Tuning a minibinder against DNA polymerase III subunit chi

The starting design was a helical minibinder of 94 residues, modelled with its first and third helices lying against the chi subunit of DNA polymerase III from Alphaproteobacteria. All structures and binding effects described here were predicted by computation, and none was measured in an experiment.

Target sequence: MSKKLPEIFFYKLKNTSSELFLINLIEKSINNNWNSVVLTDNIERMEEINDLLWTYNETSFLPHGSQNDKNREHHKIYLTCEEENPNKSNIIFSIDGILINNMKYWERCVYIFNEQNLKIVDQFELYKNQINLSDYSLKSFEQDINSKWINSN

Starting binder sequence: MSEIEKKAREIKKYAIKLRDAEEIDEDLVEEILELLDDVGEEVEESGPDGLSEWERAMLLFLGDKIEKIAEKNNDEELREAAALIEQILDIASR

Predicted structure:
Amino acid sequence: MSKKLPEIFFYKLKNTSSELFLINLIEKSINNNWNSVVLTDNIERMEEINDLLWTYNETSFLPHGSQNDKNREHHKIYLTCEEENPNKSNIIFSIDGILINNMKYWERCVYIFNEQNLKIVDQFELYKNQINLSDYSLKSFEQDINSKWINSN
Amino acid sequence: MSEIEKKAREIKKYAIKLRDAEEIDEDLVEEILELLDDVGEEVEESGPDGLSEWERAMLLFLGDKIEKIAEKNNDEELREAAALIEQILDIASR
Repeated sequence: MSKKLPEIFFYKLKNTSSELFLINLIEKSINNNWNSVVLTDNIERMEEINDLLWTYNETSFLPHGSQNDKNREHHKIYLTCEEENPNKSNIIFSIDGILINNMKYWERCVYIFNEQNLKIVDQFELYKNQINLSDYSLKSFEQDINSKWINSN
Repeated sequence: MSEIEKKAREIKKYAIKLRDAEEIDEDLVEEILELLDDVGEEVEESGPDGLSEWERAMLLFLGDKIEKIAEKNNDEELREAAALIEQILDIASR
């Protein structure tokens, strides 16, 4: 049947925790029956997210593992510092501005970053201008002063 | 919610308490072992397809976390719990 274009979403946060927003998106991906990968810059960041996913809410259950865990093929949520897809994920989350090299591979790539990081903001504005819209479905969102989402083209 | 999922959620709650404590609470470890014995019996009765994909993911997660808590604290009973989770997963995987 028809093939959807790979999606690229940019979320520029203003006064929202990147980690809590990531968790919200992960929960939505689980509800969509999607496996996911979370790409972090380094092991320390990966372990911070790892710890948060199971402790942020005592009654929630987000089954996950990391590149330091066994059974990579079977985790619903996989945390890694390398661009890989051992758990057959549909979506990859890049937190704090890390570039995804092979975006055509994923059904959806999601970039989450804080507007206060001016280097990352500038990086992504240049990057968005290079994306071929015949190859990708691109959406860019930013928050206003009240943390409400605005579509910025 | 399945009975296995309910037990997995209780095990997670106890595992967080064990992780956060300065010393391992042996009563919580025993509760985890009892819950895992119950899960193992349910899976054994159901055979190789006794776990849904979701339930398998929950148990894989718990096994990994419990193993790390056991290693950090050098606790043999928690190592037994992690090993029991692996045994349950083996039964369910054919």

From the binder's first helix, Arg9 and Lys12 made hydrogen bonds to the target backbone and leaned on target Phe61, while Arg19 formed a salt bridge with target Asp51. From the third helix, binder Trp54, Ala57, Met58, Phe61 and Leu62 covered a largely nonpolar patch that included the target's own Trp54, Phe61 and Pro63. Binder Leu60 lay against target Asn71 and His74. Nearby, binder Glu67 and Glu86 paired with target Lys70, and binder Lys68 with target Asp69.

Round 1 combined A8V/W54Q/L60Q and was predicted to be strongly deleterious relative to the starting design, the first baseline. Binder Ala8 had only grazed target Phe61, but binder Trp54 had rested on target Ile30, Pro63 and Lys76, and binder Leu60 on target Asn71 and His74. The variant could not be placed reliably on the target. Polar glutamines may have been poor substitutes for that packing, although no single mutation could be blamed.

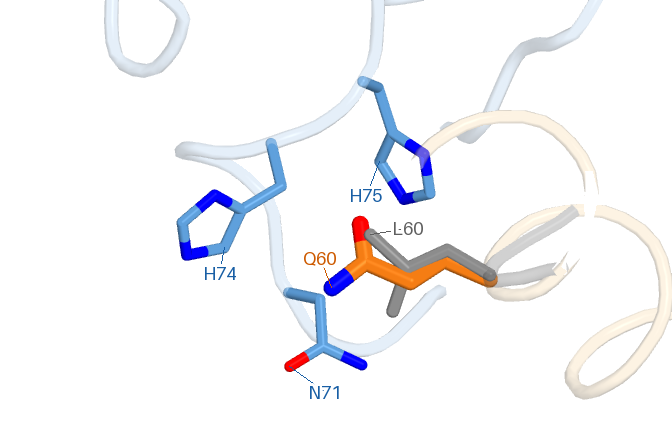
L60Q laid onto the earlier pose, with the old side chain in gray, the new one in orange, and target Asn71, His74 and His75 in blue. The close-ups each come from a single predicted structure, whose polar contacts are dashed; only those that persist from model to model count as bonds in the text.

Round 2 tested L60Y alone, and the prediction was strongly deleterious. With tyrosine replacing the leucine beside target Asn71 and His74, no dependable binding arrangement emerged. The larger, rigid ring may have been hard to accommodate in this version of the interface.

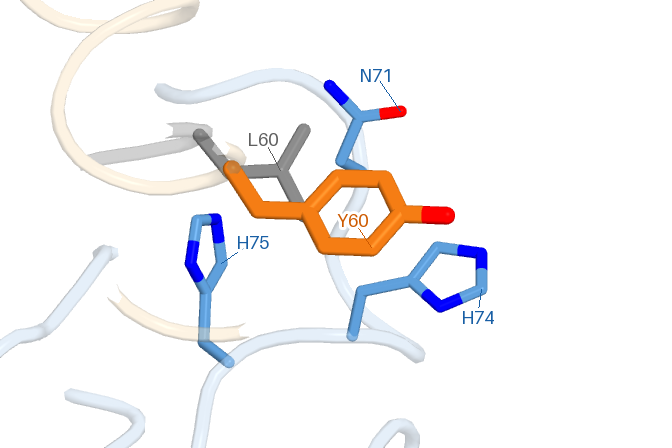
L60Y beside target Asn71, His74 and His75.

In round 3, L60R was also predicted to be strongly deleterious. A long, charged side chain replaced the compact nonpolar one at the same site. The binder's placement was again uncertain, leaving no new contacts to interpret.

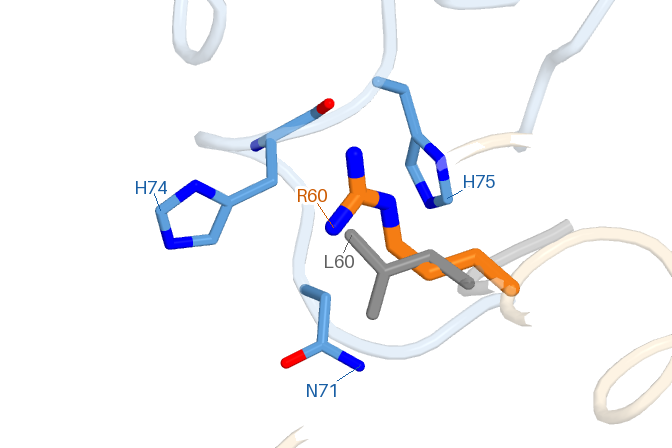
L60R laid onto the earlier pose, near target Asn71, His74 and His75.

Round 4 introduced R9I, which was predicted to be beneficial. Binder Arg9 had donated a hydrogen bond to the backbone of target Thr59 and touched target Phe61. Isoleucine gave up that bond and nestled against target Thr59, Ser60 and Phe61. A branched hydrocarbon probably suited this loop because it is easier to bury than a flexible, charged group. R9I entered the baseline.

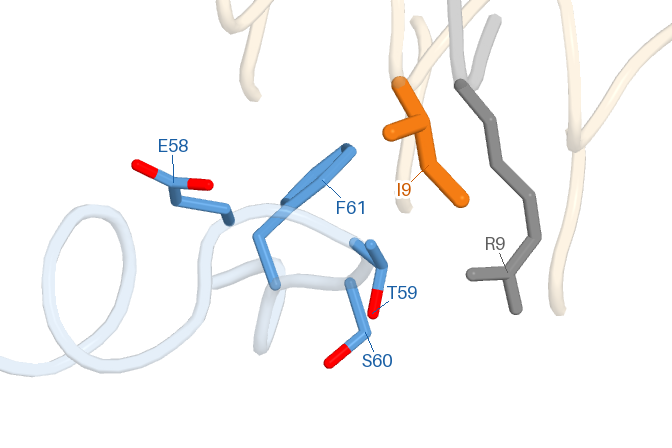
R9I with target Glu58, Thr59, Ser60 and Phe61.

Round 5 added L60Y/F61S/K65F, a set predicted to be beneficial. Binder Tyr60 kept the leucine's contacts with target Asn71 and His74 and added a hydrogen bond to that histidine. Binder Ser61 surrendered the phenylalanine's contacts with target Trp54 and Phe61, but stayed against target Pro63 and hydrogen-bonded to the backbone of target His64. Binder Phe65 lay on target Trp54, as the lysine had, without the lysine's hydrogen bond to target Asn50.

All three mutations were carried forward. Since L60Y alone had been unfavorable in round 2, its effect apparently depended on the surrounding sequence. The small serine may have let the helix settle so that tyrosine could fit, but no variant isolated that effect.

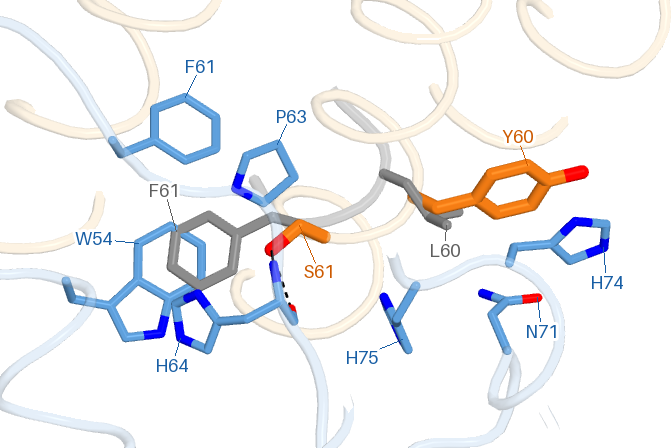
F61S and L60Y among target Trp54, Phe61, Pro63, His64, Asn71 and His74.

K12G, in round 6, was predicted to be neutral and was not kept. Binder Lys12 had hydrogen-bonded to the backbone of target Trp54, Asn57 and Ser60 and lain against target Trp54 and Phe61, whereas glycine made no lasting contact. The contacts did not explain why so much could be removed with so little effect.

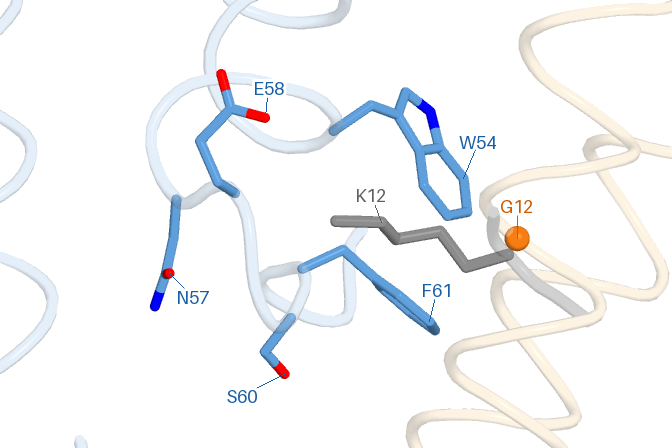
K12G with target Trp54, Asn57, Glu58, Ser60 and Phe61.

Round 7 tried I9M, with a neutral prediction. Methionine retained the isoleucine's contacts with target Ser60 and Phe61 and also reached target Thr59. The site seemed to accept either aliphatic shape, and Ile9 stayed in the baseline.

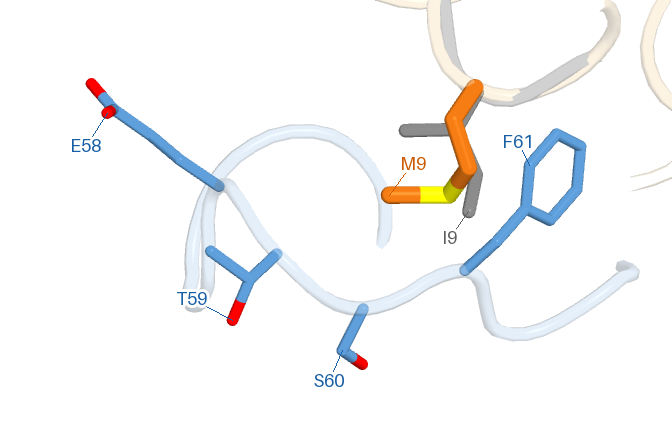
I9M beside target Glu58, Thr59, Ser60 and Phe61.

For round 8, I9R/Y60F/F65K was predicted to be strongly deleterious. The restored binder Arg9 lost hold of the target loop, binder Phe60 lacked the hydroxyl that had bonded to target His74, and binder Lys65 still touched target Trp54. Binder Leu28 now met target Trp54 and Phe61, suggesting a rearranged interface. The cost could not be divided among the mutations.

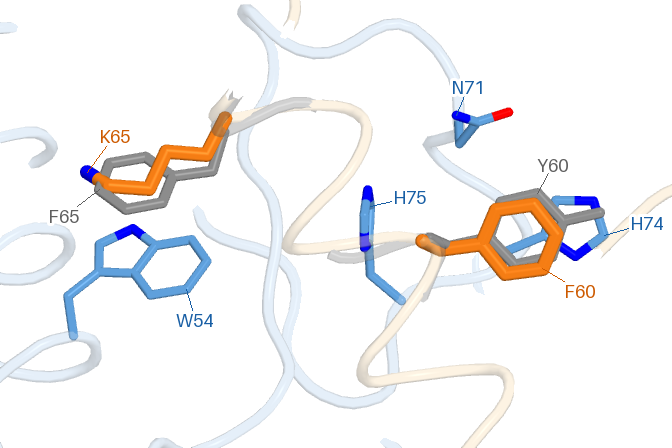
Y60F and F65K with target Trp54, Asn71, His74 and His75.

Round 9 brought A8L/Y60L/D64E and another strongly deleterious prediction. In the baseline, binder Ala8 was peripheral, while binder Tyr60 hydrogen-bonded to target His74 and binder Asp64 to target Asn71 and His75. Leucine cannot make the tyrosine's bond, and the longer glutamate may have misplaced its carboxylate. Without a trustworthy model of the complex, both explanations remained tentative.

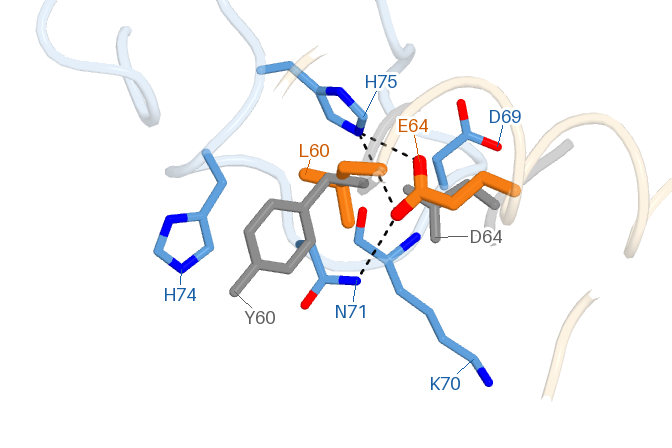
D64E and Y60L near target Asp69, Lys70, Asn71, His74 and His75.

The single mutation of round 10, R19F, was predicted to be strongly deleterious. The salt bridge from binder Arg19 to target Asp51 disappeared, and phenylalanine found no stable partner. Binder Ile9 and Lys12 lost contacts while binder Leu28 and Glu31 gained them, so the charge pair had probably helped to hold the first helix in register.

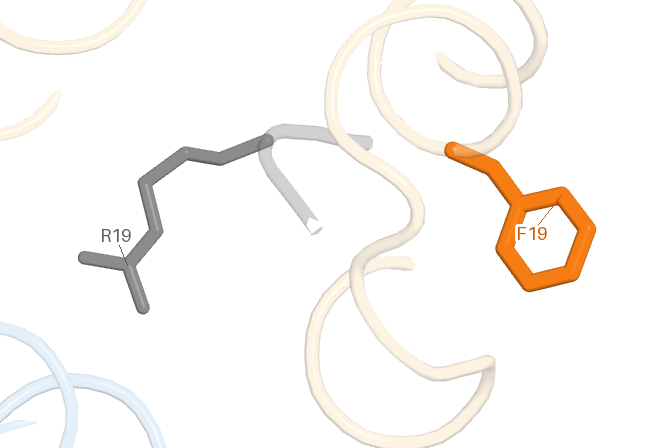
R19F with the old binder laid onto the new pose and no target residue near enough to draw.

Round 11 made F65Y, predicted to be neutral. Either ring lay against target Trp54, and the added hydroxyl offered no evident advantage. The baseline kept Phe65.

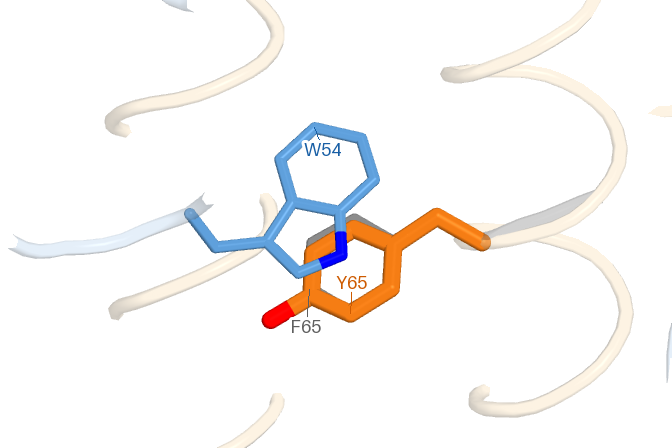
F65Y against target Trp54.

In round 12, the prediction for I9F/E53I/F65L was strongly deleterious. Binder Phe9 did not maintain the isoleucine's contacts with target Ser60 and Phe61, and binder Ile53 only brushed target Lys76, with which glutamate had formed a salt bridge. Binder Leu65 remained on target Trp54, but the binder as a whole shifted. Excess bulk at position 9 and the missing charge pair were both plausible causes.

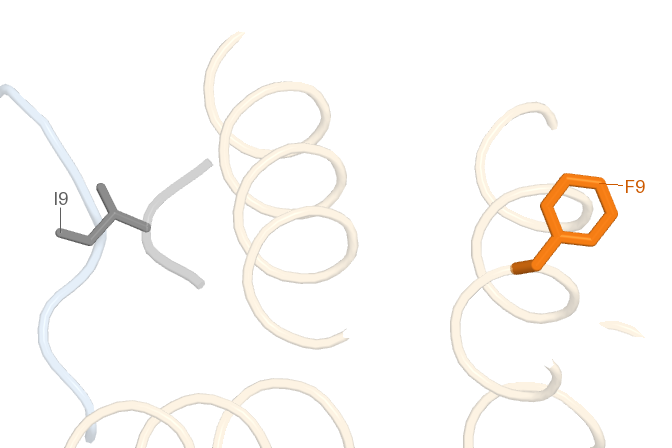
I9F with the old binder laid onto the new pose, where no target residue is within drawing range.

Round 13 combined A8Y/Y60K/D64K and was predicted to be deleterious. The binder adopted a different orientation, in which its Tyr8 and Lys60 had no consistent partners and its Lys64 lay against target Glu58. Losing the hydrogen bonds to target Asn71, His74 and His75 may have released the third helix from its former site.

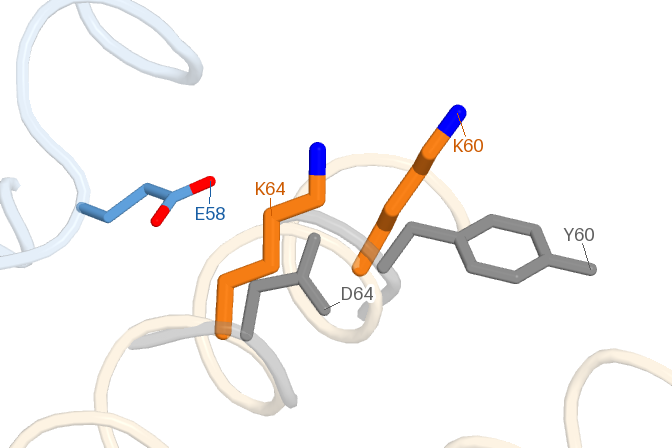
D64K and Y60K with target Glu58, the old binder laid onto the new pose.

D64L, tested alone in round 14, was predicted to be strongly deleterious. Binder Asp64 had sat close to the like charge of target Asp69, and leucine removed that repulsion while touching target Asp69 and Lys70. However, it could not hydrogen-bond to target Asn71 and His75, and the binder moved. Those bonds were apparently worth more than relief from the repulsion.

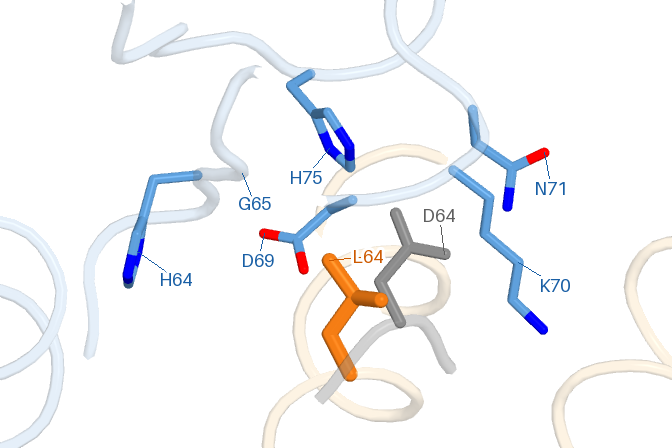
D64L among target His64, Gly65, Asp69, Lys70, Asn71 and His75.

Round 15 introduced A8D/F65T/E86L, which together were predicted to be neutral and were not retained. Binder Asp8, like alanine, merely skimmed target Phe61, and binder Thr65 still met target Trp54. Binder Leu86 lost the glutamate's salt bridge to target Lys70, but binder Glu71 formed one instead, possibly compensating.

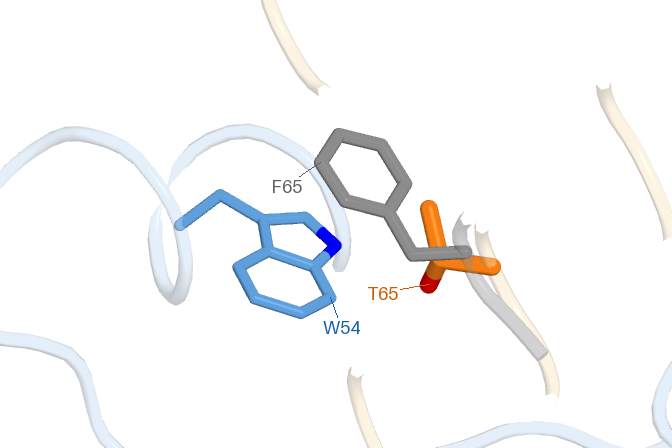
F65T beside target Trp54.

A neutral prediction followed for K13Y in round 16. Binder Lys13 had scarcely reached target Glu58, and tyrosine made no persistent contact, so there was probably little to lose.

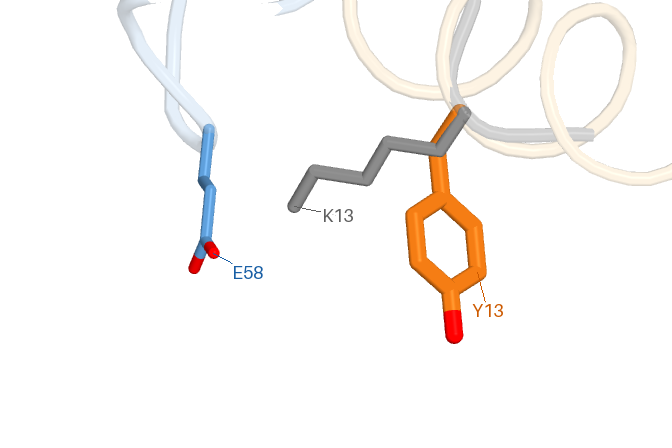
K13Y near target Glu58.

Round 17 tried K13R, likewise predicted to be neutral. Arginine turned the lysine's glancing contact into a hydrogen bond with the backbone of target Glu58. At the edge of an interface, competition from water may cancel such a gain. The baseline kept Lys13.

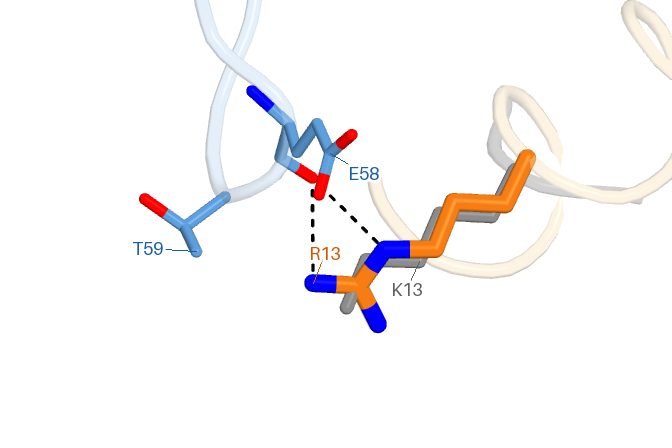
K13R with target Glu58 and Thr59.

Round 18 made D64R, and the prediction was strongly deleterious. Although arginine could in principle pair with target Asp69, no reliable complex was obtained. As with leucine, the likely problem was the loss of the short aspartate's hydrogen bonds to target Asn71 and His75.

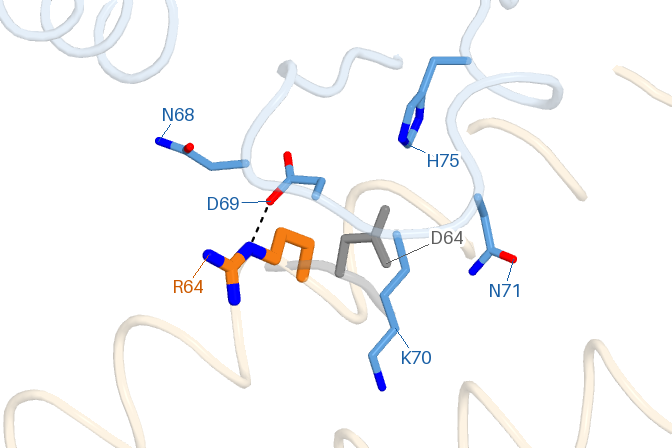
D64R near target Asn68, Asp69, Lys70, Asn71 and His75.

The best design overall was the baseline established in round 5, carrying R9I/L60Y/F61S/K65F. Together these mutations were predicted to be strongly beneficial relative to the start, and the interface was modelled with confidence.

Final binder sequence: MSEIEKKAIEIKKYAIKLRDAEEIDEDLVEEILELLDDVGEEVEESGPDGLSEWERAMLYSLGDFIEKIAEKNNDEELREAAALIEQILDIASR

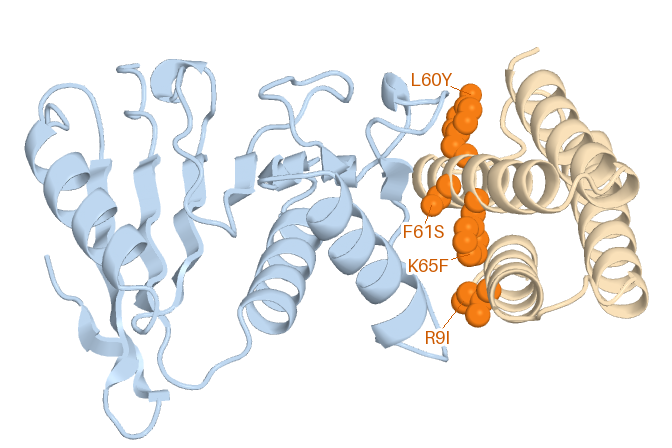
The whole final complex, with the target in pale blue, the binder in pale orange and the side chains changed by R9I/L60Y/F61S/K65F as orange spheres.

For this target, the predictions favor nonpolar cover over its Trp54, Phe61 and Pro63, bordered by well-placed polar groups. On the binder, that means isoleucine or methionine at position 9, alongside the packing from Ile16, Trp54, Ala57, Met58 and Leu62, none of which was varied alone. Binder Tyr60, Ser61 and Phe65 are favored as a set, with tyrosine also tolerated at 65, as was threonine in one combination. The clearest polar preferences are binder Arg19 opposite target Asp51 and binder Asp64 beside target Asn71 and His75. The pairing of binder Glu53 with target Lys76 may also matter, whereas binder positions 12 and 13 appear permissive.

The predictions argue against exchanging binder Arg19 for an aromatic ring, replacing binder Asp64 merely because a like charge lies nearby, or placing a positive charge at binder position 60. They also disfavor introducing Tyr60 into the starting binder without its accompanying mutations.